How does a protein grip a helical surface where positively charged arginines and lysines lie beside oily phenylalanines and isoleucines? Charged groups need water or a polar partner, while oily ones favor burial. That is the problem posed by this site on adenosylmethionine decarboxylase from an unclassified Prasinovirus, and the binder facing it is a nanobody. Every structure here is computed, and every verdict on binding is a prediction drawn from a modeled interface, not a measurement.

Target sequence: MKHLIGLLEDCEIKTIQELDERMTRVAKFCEFTVVSQAFHQFEPFGATGVLVLAESHFSAHTYPEHRKVYLDVFCCSADFDPKKCAKIIEIIFGGKLEWQVVIR

Starting nanobody: QVQLQESGGGLVQAGGSLRLSCVASGRTFSDYYDVWFRQAPGKERKFVAAILEDITRYAESVKGRFTISRDNAKNTVHLQMNSLKPEDTAVYYCHSFDIRSGQDYWGKGTQVTVSS

The two are predicted to dock like this:
Amino acid sequence: MKHLIGLLEDCEIKTIQELDERMTRVAKFCEFTVVSQAFHQFEPFGATGVLVLAESHFSAHTYPEHRKVYLDVFCCSADFDPKKCAKIIEIIFGGKLEWQVVIR
Amino acid sequence: QVQLQESGGGLVQAGGSLRLSCVASGRTFSDYYDVWFRQAPGKERKFVAAILEDITRYAESVKGRFTISRDNAKNTVHLQMNSLKPEDTAVYYCHSFDIRSGQDYWGKGTQVTVSS
Repeated sequence: MKHLIGLLEDCEIKTIQELDERMTRVAKFCEFTVVSQAFHQFEPFGATGVLVLAESHFSAHTYPEHRKVYLDVFCCSADFDPKKCAKIIEIIFGGKLEWQVVIR
Repeated sequence: QVQLQESGGGLVQAGGSLRLSCVASGRTFSDYYDVWFRQAPGKERKFVAAILEDITRYAESVKGRFTISRDNAKNTVHLQMNSLKPEDTAVYYCHSFDIRSGQDYWGKGTQVTVSS
């Protein structure tokens, strides 16, 4: 099982609405099947989101005061390509993604 | 096979404008990440602007001066370059990334020269 762990630098996301749009678009291009989701808005800004995938999950935690987003994608599909997923995340979210894959 | 052809380059005075076009042939999907890069002599190829669906991104050095757009019906990507400066002088390359396959394609480039 491949687990993508990442940190986006220079990425400022303040609200659930911004985060939801980006995560949903990443799921579209990565061809993930989203079965449910949960988001939380922090004050004065910042958000956490989780997409529950048919194959596992995609989560993100934003820290706009530091212009960072912490994220992970755990996907059980044999077709999951973390390198492609990382590029799509960087394209959709913006900023610079530092990432690694943990085999589990 | 996807092929990219740039056009619209040339010589222009500082403060002037040019519109670059990149015509893509052999692609049938709208799921392409299209990018303009530029390369000055003896330097690394640098990012200029990118477009995917309604998402656009710009290098800081061109924000407010350059606009990227795409005409999906004509399979054409445009770069409108306004308020041109001598430092914008470079060969401009069109690049297309197929999000589904992960394959990428490069044009041959078009020269832009901005005189003082």

Numbering runs sequentially along each chain, without an antibody scheme. Residues belong to the nanobody unless marked as the target's. The starting interface uses D31 and Y33 in CDR1, L52, E53, D54, I55 and R57 in CDR2, and F97, I99 and R100 in CDR3. Each mutant is compared with the parent sequence, meaning the best design so far.

Q: What's the likely effect of E53D with F97Y?

A: Likely a large loss in binding, with no reliable pose. In the parent, E53 forms salt bridges with target R25 and K28 and rests on target F29, while F97 lies against target K87. Aspartate keeps the charge but has less reach, and tyrosine adds a hydroxyl. Either could be responsible.

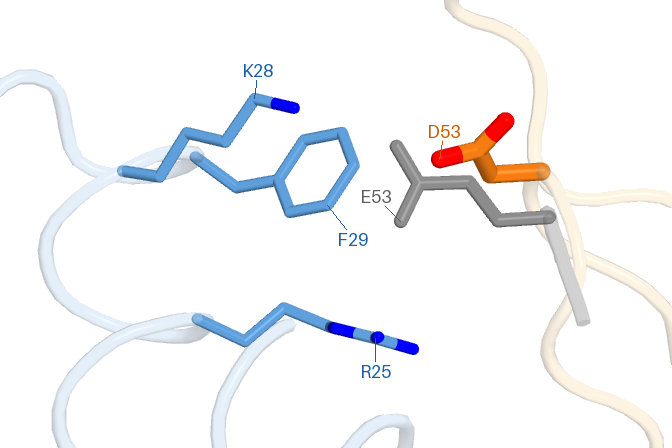
E53D near target R25, K28 and F29, with the old side chain gray, the new one orange and target residues blue. Here and below, any dashes link polar atoms that lie close in one sampled model; some don't hold up in repeat predictions, and the text doesn't count them.

Q: Would swapping the parent sequence for the Y33R, L52I, D54R mutant improve binding?

A: No, a major setback is predicted, and the model cannot place the mutant confidently. Y33 had covered target I91, and L52 target F29. D54 had paired with target R25, so an arginine there plausibly turns attraction into repulsion.

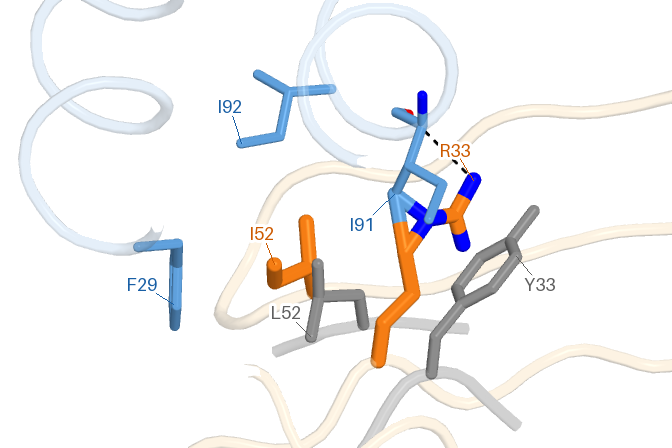
L52I and Y33R beside target F29, I91 and I92.

Q: True or false: L52G, E53S and D54G together strengthen binding.

A: False; predicted binding gets much weaker, and no dependable pose emerges. These small residues strip CDR2 of the acids that meet target R25 and K28 and of its packing on target F29. The glycines may also loosen the loop.

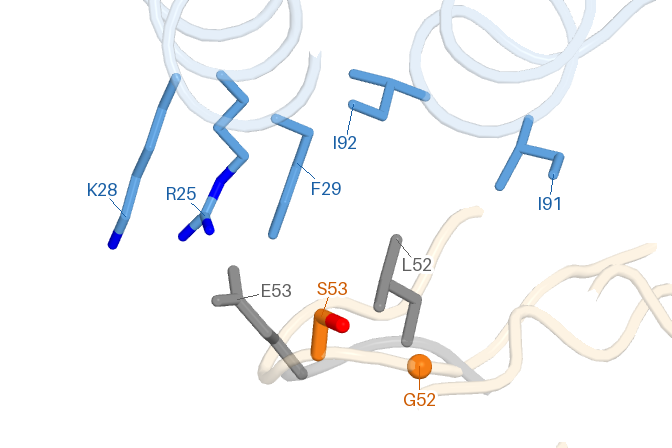
E53S and L52G with target R25, K28, F29, I91 and I92.

Q: Do Y33E, E53Y, D54Q and I99L bring about stronger binding than the parent's?

A: No, modeled binding weakens sharply, and the pose is uncertain. Both acids facing target R25 disappear, and a charge replaces the ring on oily target I91. The milder change at I99, which contacts target F29 and I88, cannot be judged in this company.

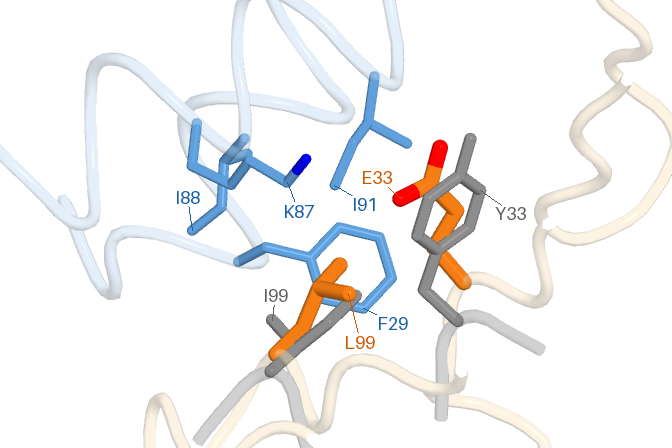
I99L and Y33E near target F29, K87, I88 and I91.

Q: What should we expect from F29N, I55V and I99F?

A: Likely a loss in binding. The nanobody's position 29, in CDR1, has no steady contact either way. V55 only grazes target R25, where I55 packed. F99 keeps target F29 and I88, adds target I91 and gains a backbone hydrogen bond to target K84, while D104 pairs with target K87. However, R57 loses its hydrogen bond to the backbone of target I91, and R100 its salt bridge to target E31. The larger ring may win contacts by displacing its neighbors.

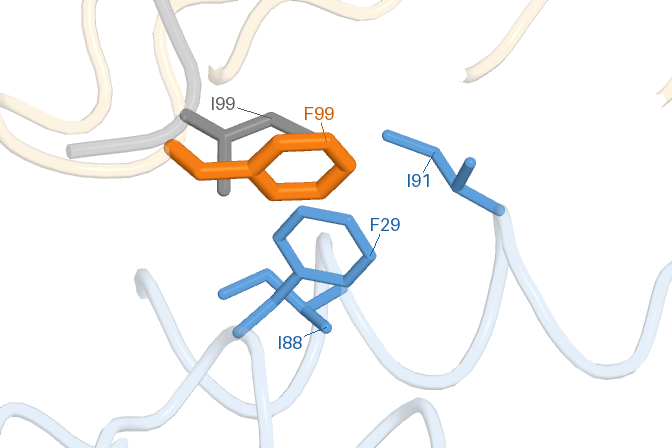
I99F against target F29, I88 and I91.

Q: Would the I55E, R57L mutant be an improvement on the parent sequence?

A: No, the prediction is a severe setback, without a trustworthy pose. R57 donates hydrogen bonds to the backbone of target I91 and I92, which a leucine side chain cannot do. Glutamate might seem a natural partner for target R25, but it gives up the oily packing of I55.

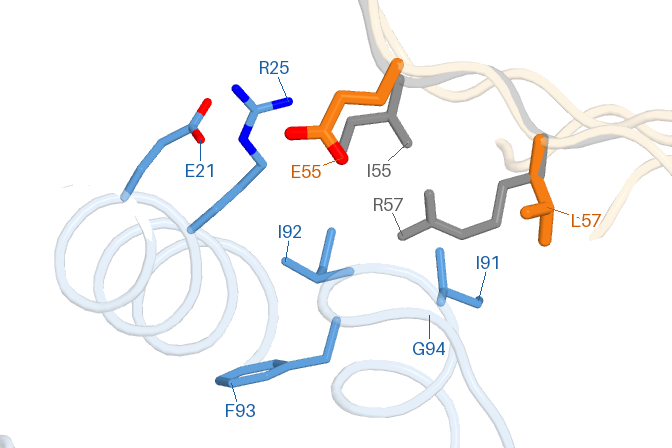
R57L and I55E laid onto the parent's pose, near target R25, I91, I92 and G94.

Q: True or false: I99L with R100K strengthens binding.

A: True, predicted binding improves. L99 packs on target F29 and I88 as isoleucine did, and K100 keeps both the salt bridge to target E31 and the backbone hydrogen bond to target K84. Leucine may fit more comfortably, but the unchanged contacts do not explain the gain. This mutant becomes the parent sequence.

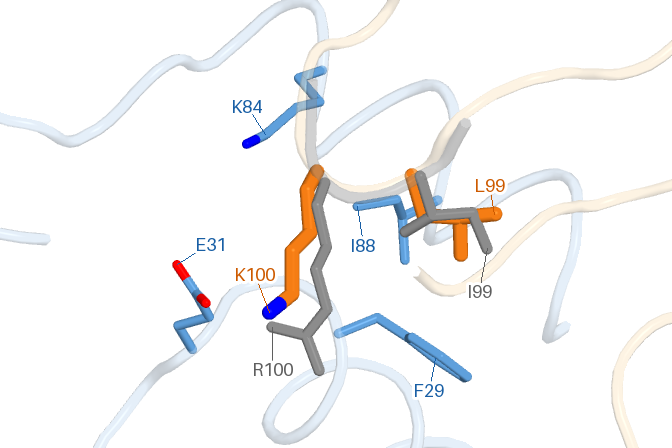
I99L and R100K with target F29, E31, K84 and I88.

Q: Does combining D31Y, I55W, R57L and L99I give stronger binding?

A: No, computed binding falls steeply, and no convincing pose is found. Large rings replace D31, which brushes target F29, and I55, which lies on target R25. Crowding is possible, R57's hydrogen bonds to the target backbone are again removed, and position 99 reverts to isoleucine.

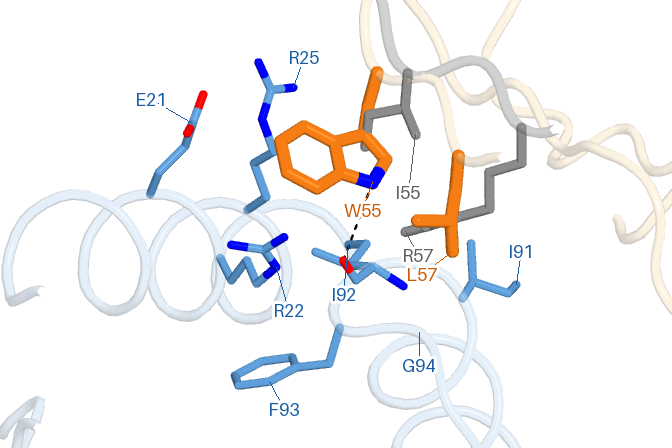
I55W and R57L near target R22, R25, I91 and I92.

Q: What's the likely effect of F29H, I55L, T56I and K100R?

A: Likely a gain in binding. Position 55 moves its packing from target R25 to target I92, a plausible match of two oily side chains. H29 and I56 make no steady contact. R100 keeps the backbone bond to target K84 but lacks the salt bridge to target E31, and L99 slips off target I88. No single change can take the credit, and all four pass into the new parent sequence.

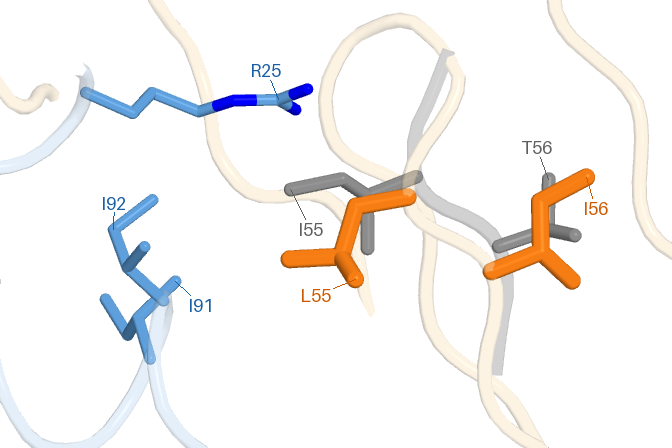
I55L and T56I beside target R25, I91 and I92.

Q: Would trading the parent sequence for the S30D, Y33H, D104E mutant help?

A: Yes, an improvement is predicted. H33 rests on target I91 as tyrosine did, and L99 regains target I88. Positions 30 and 104 have no steady contact before or after. The smaller ring may let the loops settle, or the added negative charge may suit this basic surface, but the contacts do not decide the matter. All three changes join the parent sequence.

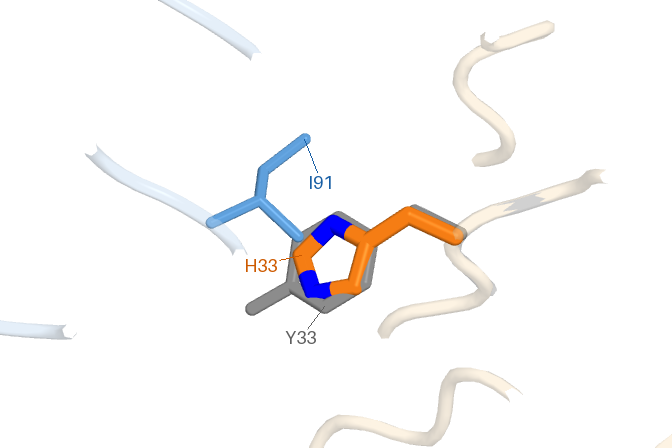
Y33H against target I91.

Q: True or false: E53H, L55E, R57W and F97M tighten binding.

A: False; binding is predicted to be far weaker, with no reliable placement. The mutant gives up E53's salt bridges, L55's packing on target I92 and the F97 ring on target K87 and I91. Tryptophan removes the like-charge pairing of R57 with nearby target R22, but probably cannot reproduce arginine's bonds to the target backbone.

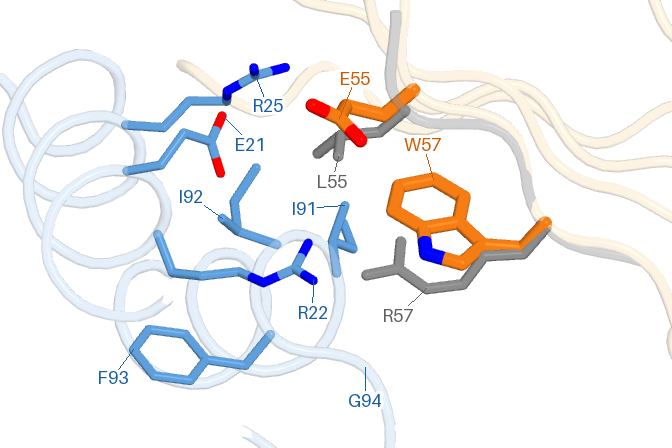
R57W and L55E laid onto the parent's pose, near target R22, R25, I91 and I92.

Q: Does H33Q with L52S bring about stronger binding?

A: No, modeled binding weakens greatly, and the pose shifts. Q33 still meets target I91, but S52 leaves target F29 and only skims target I91. E53 loses target K28 and F29, and L55 loses target I92. New packing by D54, L99 and R100 does not compensate. Leucine's bulk at 52 may help hold CDR2 in register.

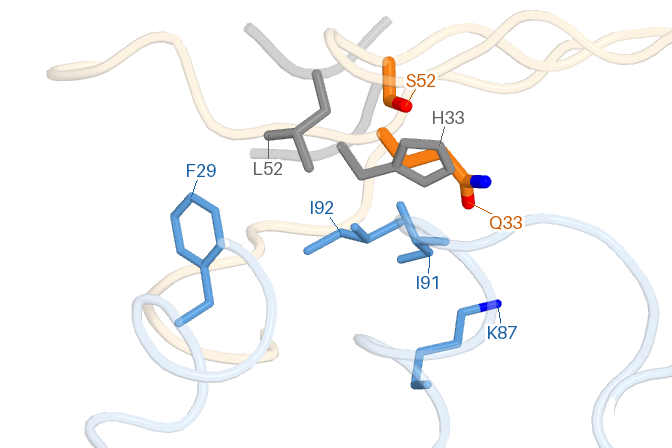
L52S and H33Q with target F29, K87, I91 and I92.

Q: What is L55I with G102S likely to do?

A: Likely no real change in binding. I55 keeps target I92 and adds target R25, while L99 loses target I88. In CDR3, S102 grazes target K84 just as glycine did. Position 55 seems to accept either isomer here, and the parent sequence stays.

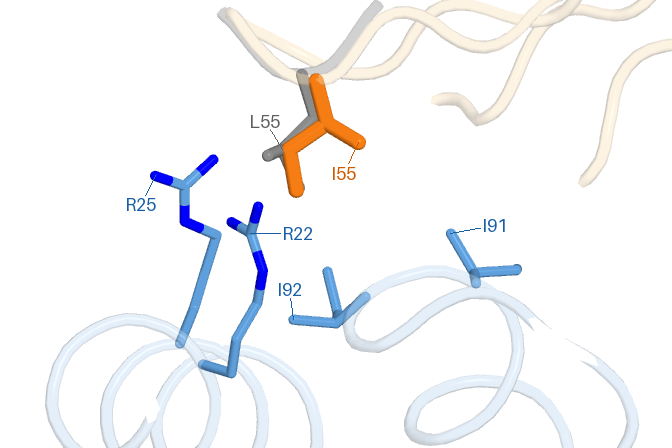
L55I among target R22, R25, I91 and I92.

Q: Would the L52I, E53G, D54S, L99Y mutant serve better than the parent sequence?

A: No, a large setback is expected, and the model settles on no pose. The acids paired with target R25 and K28 are gone again. Both leucines on target F29 also change, one to a different branching pattern and one to a bulky ring, so several causes are possible.

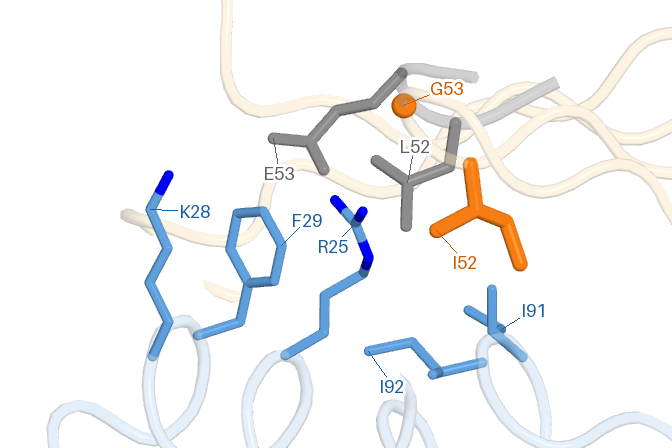
L52I and E53G near target R25, K28 and F29.

Q: True or false: L55F, F97I and L99M strengthen binding.

A: False; predicted binding gets much weaker. F55 spreads from target I92 onto target E21, R22 and R25. I97 keeps target I91 but loses target K87, and M99 keeps target F29 while trading target I88 for I91 and I92. L52 gains target I92, and E104 pairs with target K87. Yet R57 loses its bonds to the target backbone, and R100 its backbone bond to target K84. Extra packing seems a poor exchange for those hydrogen bonds.

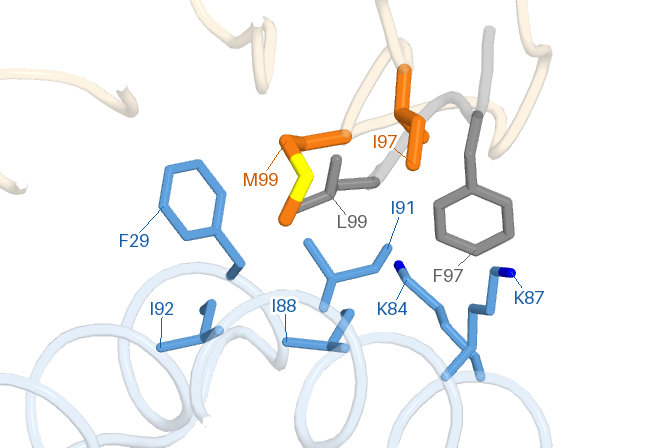
L99M and F97I with target F29, K87, I88, I91 and I92.

Q: Do H33N, D54G, L55Y and R100L yield stronger binding than the parent's?

A: No, computed binding drops heavily. N33 stays on target I91. L100 adds packing on target F29 and keeps the bond to target K84, which needs only its backbone. The damage appears to lie in CDR2: G54 has no salt bridge to target R25, Y55 leaves target I92 and merely brushes target R25, and L52 loses target F29. R57 moves away from target R22 but also loses its bond to target I91.

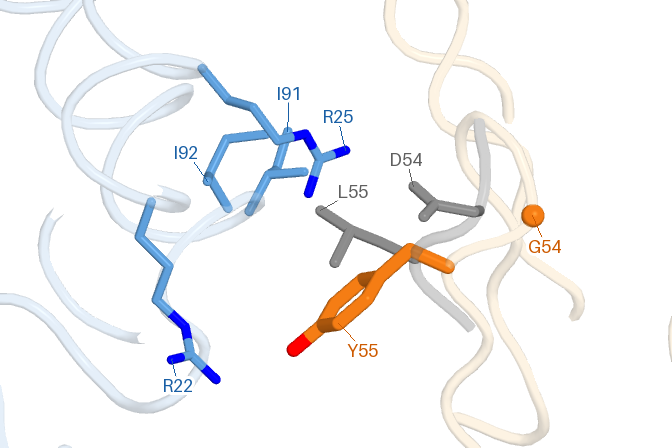
L55Y and D54G beside target R22, R25, I91 and I92.

Q: What's the likely effect of E53H, L99N and S101T?

A: Likely a large loss in binding, with the pose left unresolved. Histidine cannot supply E53's negative charge to target R25 and K28, and asparagine brings a polar amide to oily target F29 and I88. S101 only skims target K84, so its change may matter less.

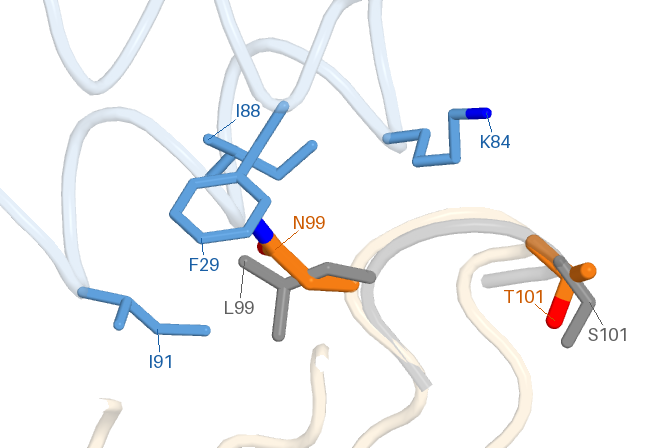
L99N and S101T laid onto the parent's pose, near target F29, K84, I88 and I91.

Q: Would swapping in the R57N, F97D mutant improve on the parent sequence?

A: No, a major setback is predicted, and the nanobody adopts a different pose. D97 forms salt bridges with target K83 and K87 in place of the ring's packing on target K87 and I91. The shorter N57 loses arginine's bonds to the target backbone and only grazes target E90, I91 and G94. New charge pairs apparently cannot replace what is lost.

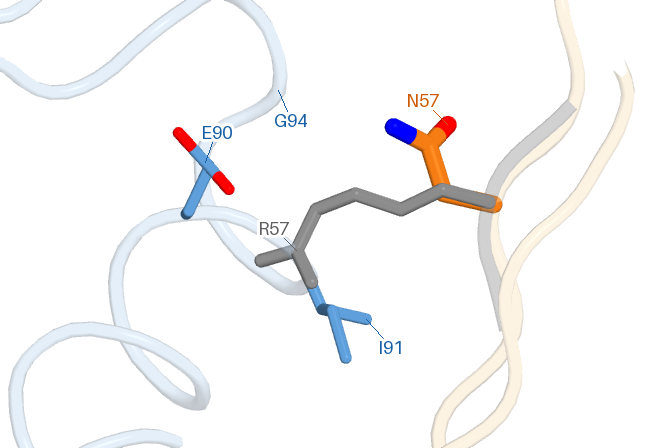
R57N near target E90, I91 and G94, with the old binder laid onto the new pose.

Q: True or false: L52D, D54L and L99V strengthen binding.

A: False; modeled binding is far weaker, and no pose is credible. Position 52 now offers a charge to target F29, while position 54 offers an oily group to target R25, reversing the parent's chemistry. Valine at 99 may also fall short of target F29 and I88.

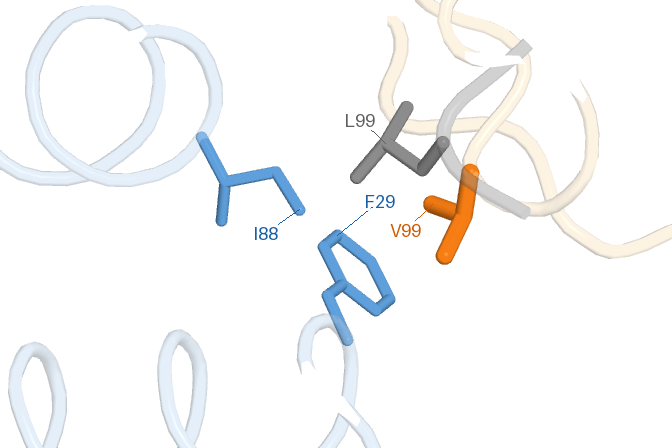
L99V beside target F29 and I88.

The best design overall carries F29H, S30D, Y33H, I55L, T56I, I99L and D104E, with position 100 back at arginine. It is predicted to bind far better than the start, through a confidently modeled interface.

Final nanobody: QVQLQESGGGLVQAGGSLRLSCVASGRTHDDYHDVWFRQAPGKERKFVAAILEDLIRYAESVKGRFTISRDNAKNTVHLQMNSLKPEDTAVYYCHSFDLRSGQEYWGKGTQVTVSS

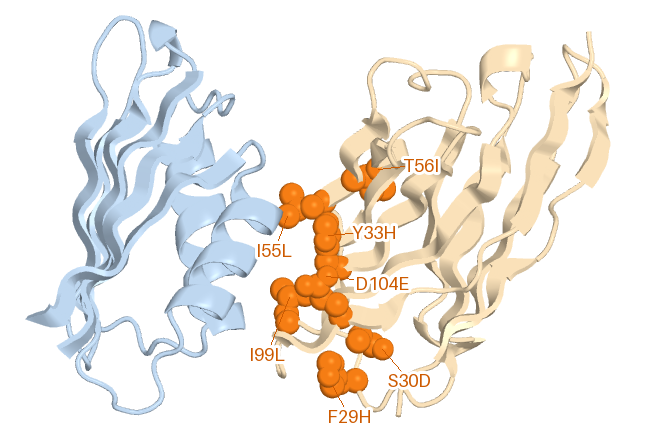
The final complex, with the target pale blue, the binder pale orange and side chains that differ from the start as orange spheres.

So what does this target want? Since the changes came in groups, each preference is an inference. The predictions favor acids at 53 and 54, with glutamate reaching target R25 and K28 and aspartate joining it on target R25. They favor arginine at 57 for bonding to the backbone of target I91 and I92, despite nearby target R22. Over the oily patch, they favor leucine at 52 on target F29, leucine at 99 on target F29 and I88, and leucine or isoleucine at 55 on target I92. Rings suit target I91, with histidine or tyrosine at 33 and phenylalanine at 97, which also covers target K87. D31 lies at the edge of target F29, and position 100 bonds to target K84 through its backbone, accepting arginine or lysine.

The predictions disfavor removing the CDR2 acids or R57, placing large rings at 55 or 99, and putting charged or small polar groups where the leucines pack. Above all, they favor conservative changes that keep the existing salt bridges in CDR2 and the backbone hydrogen bonds, over new contacts gained at their expense.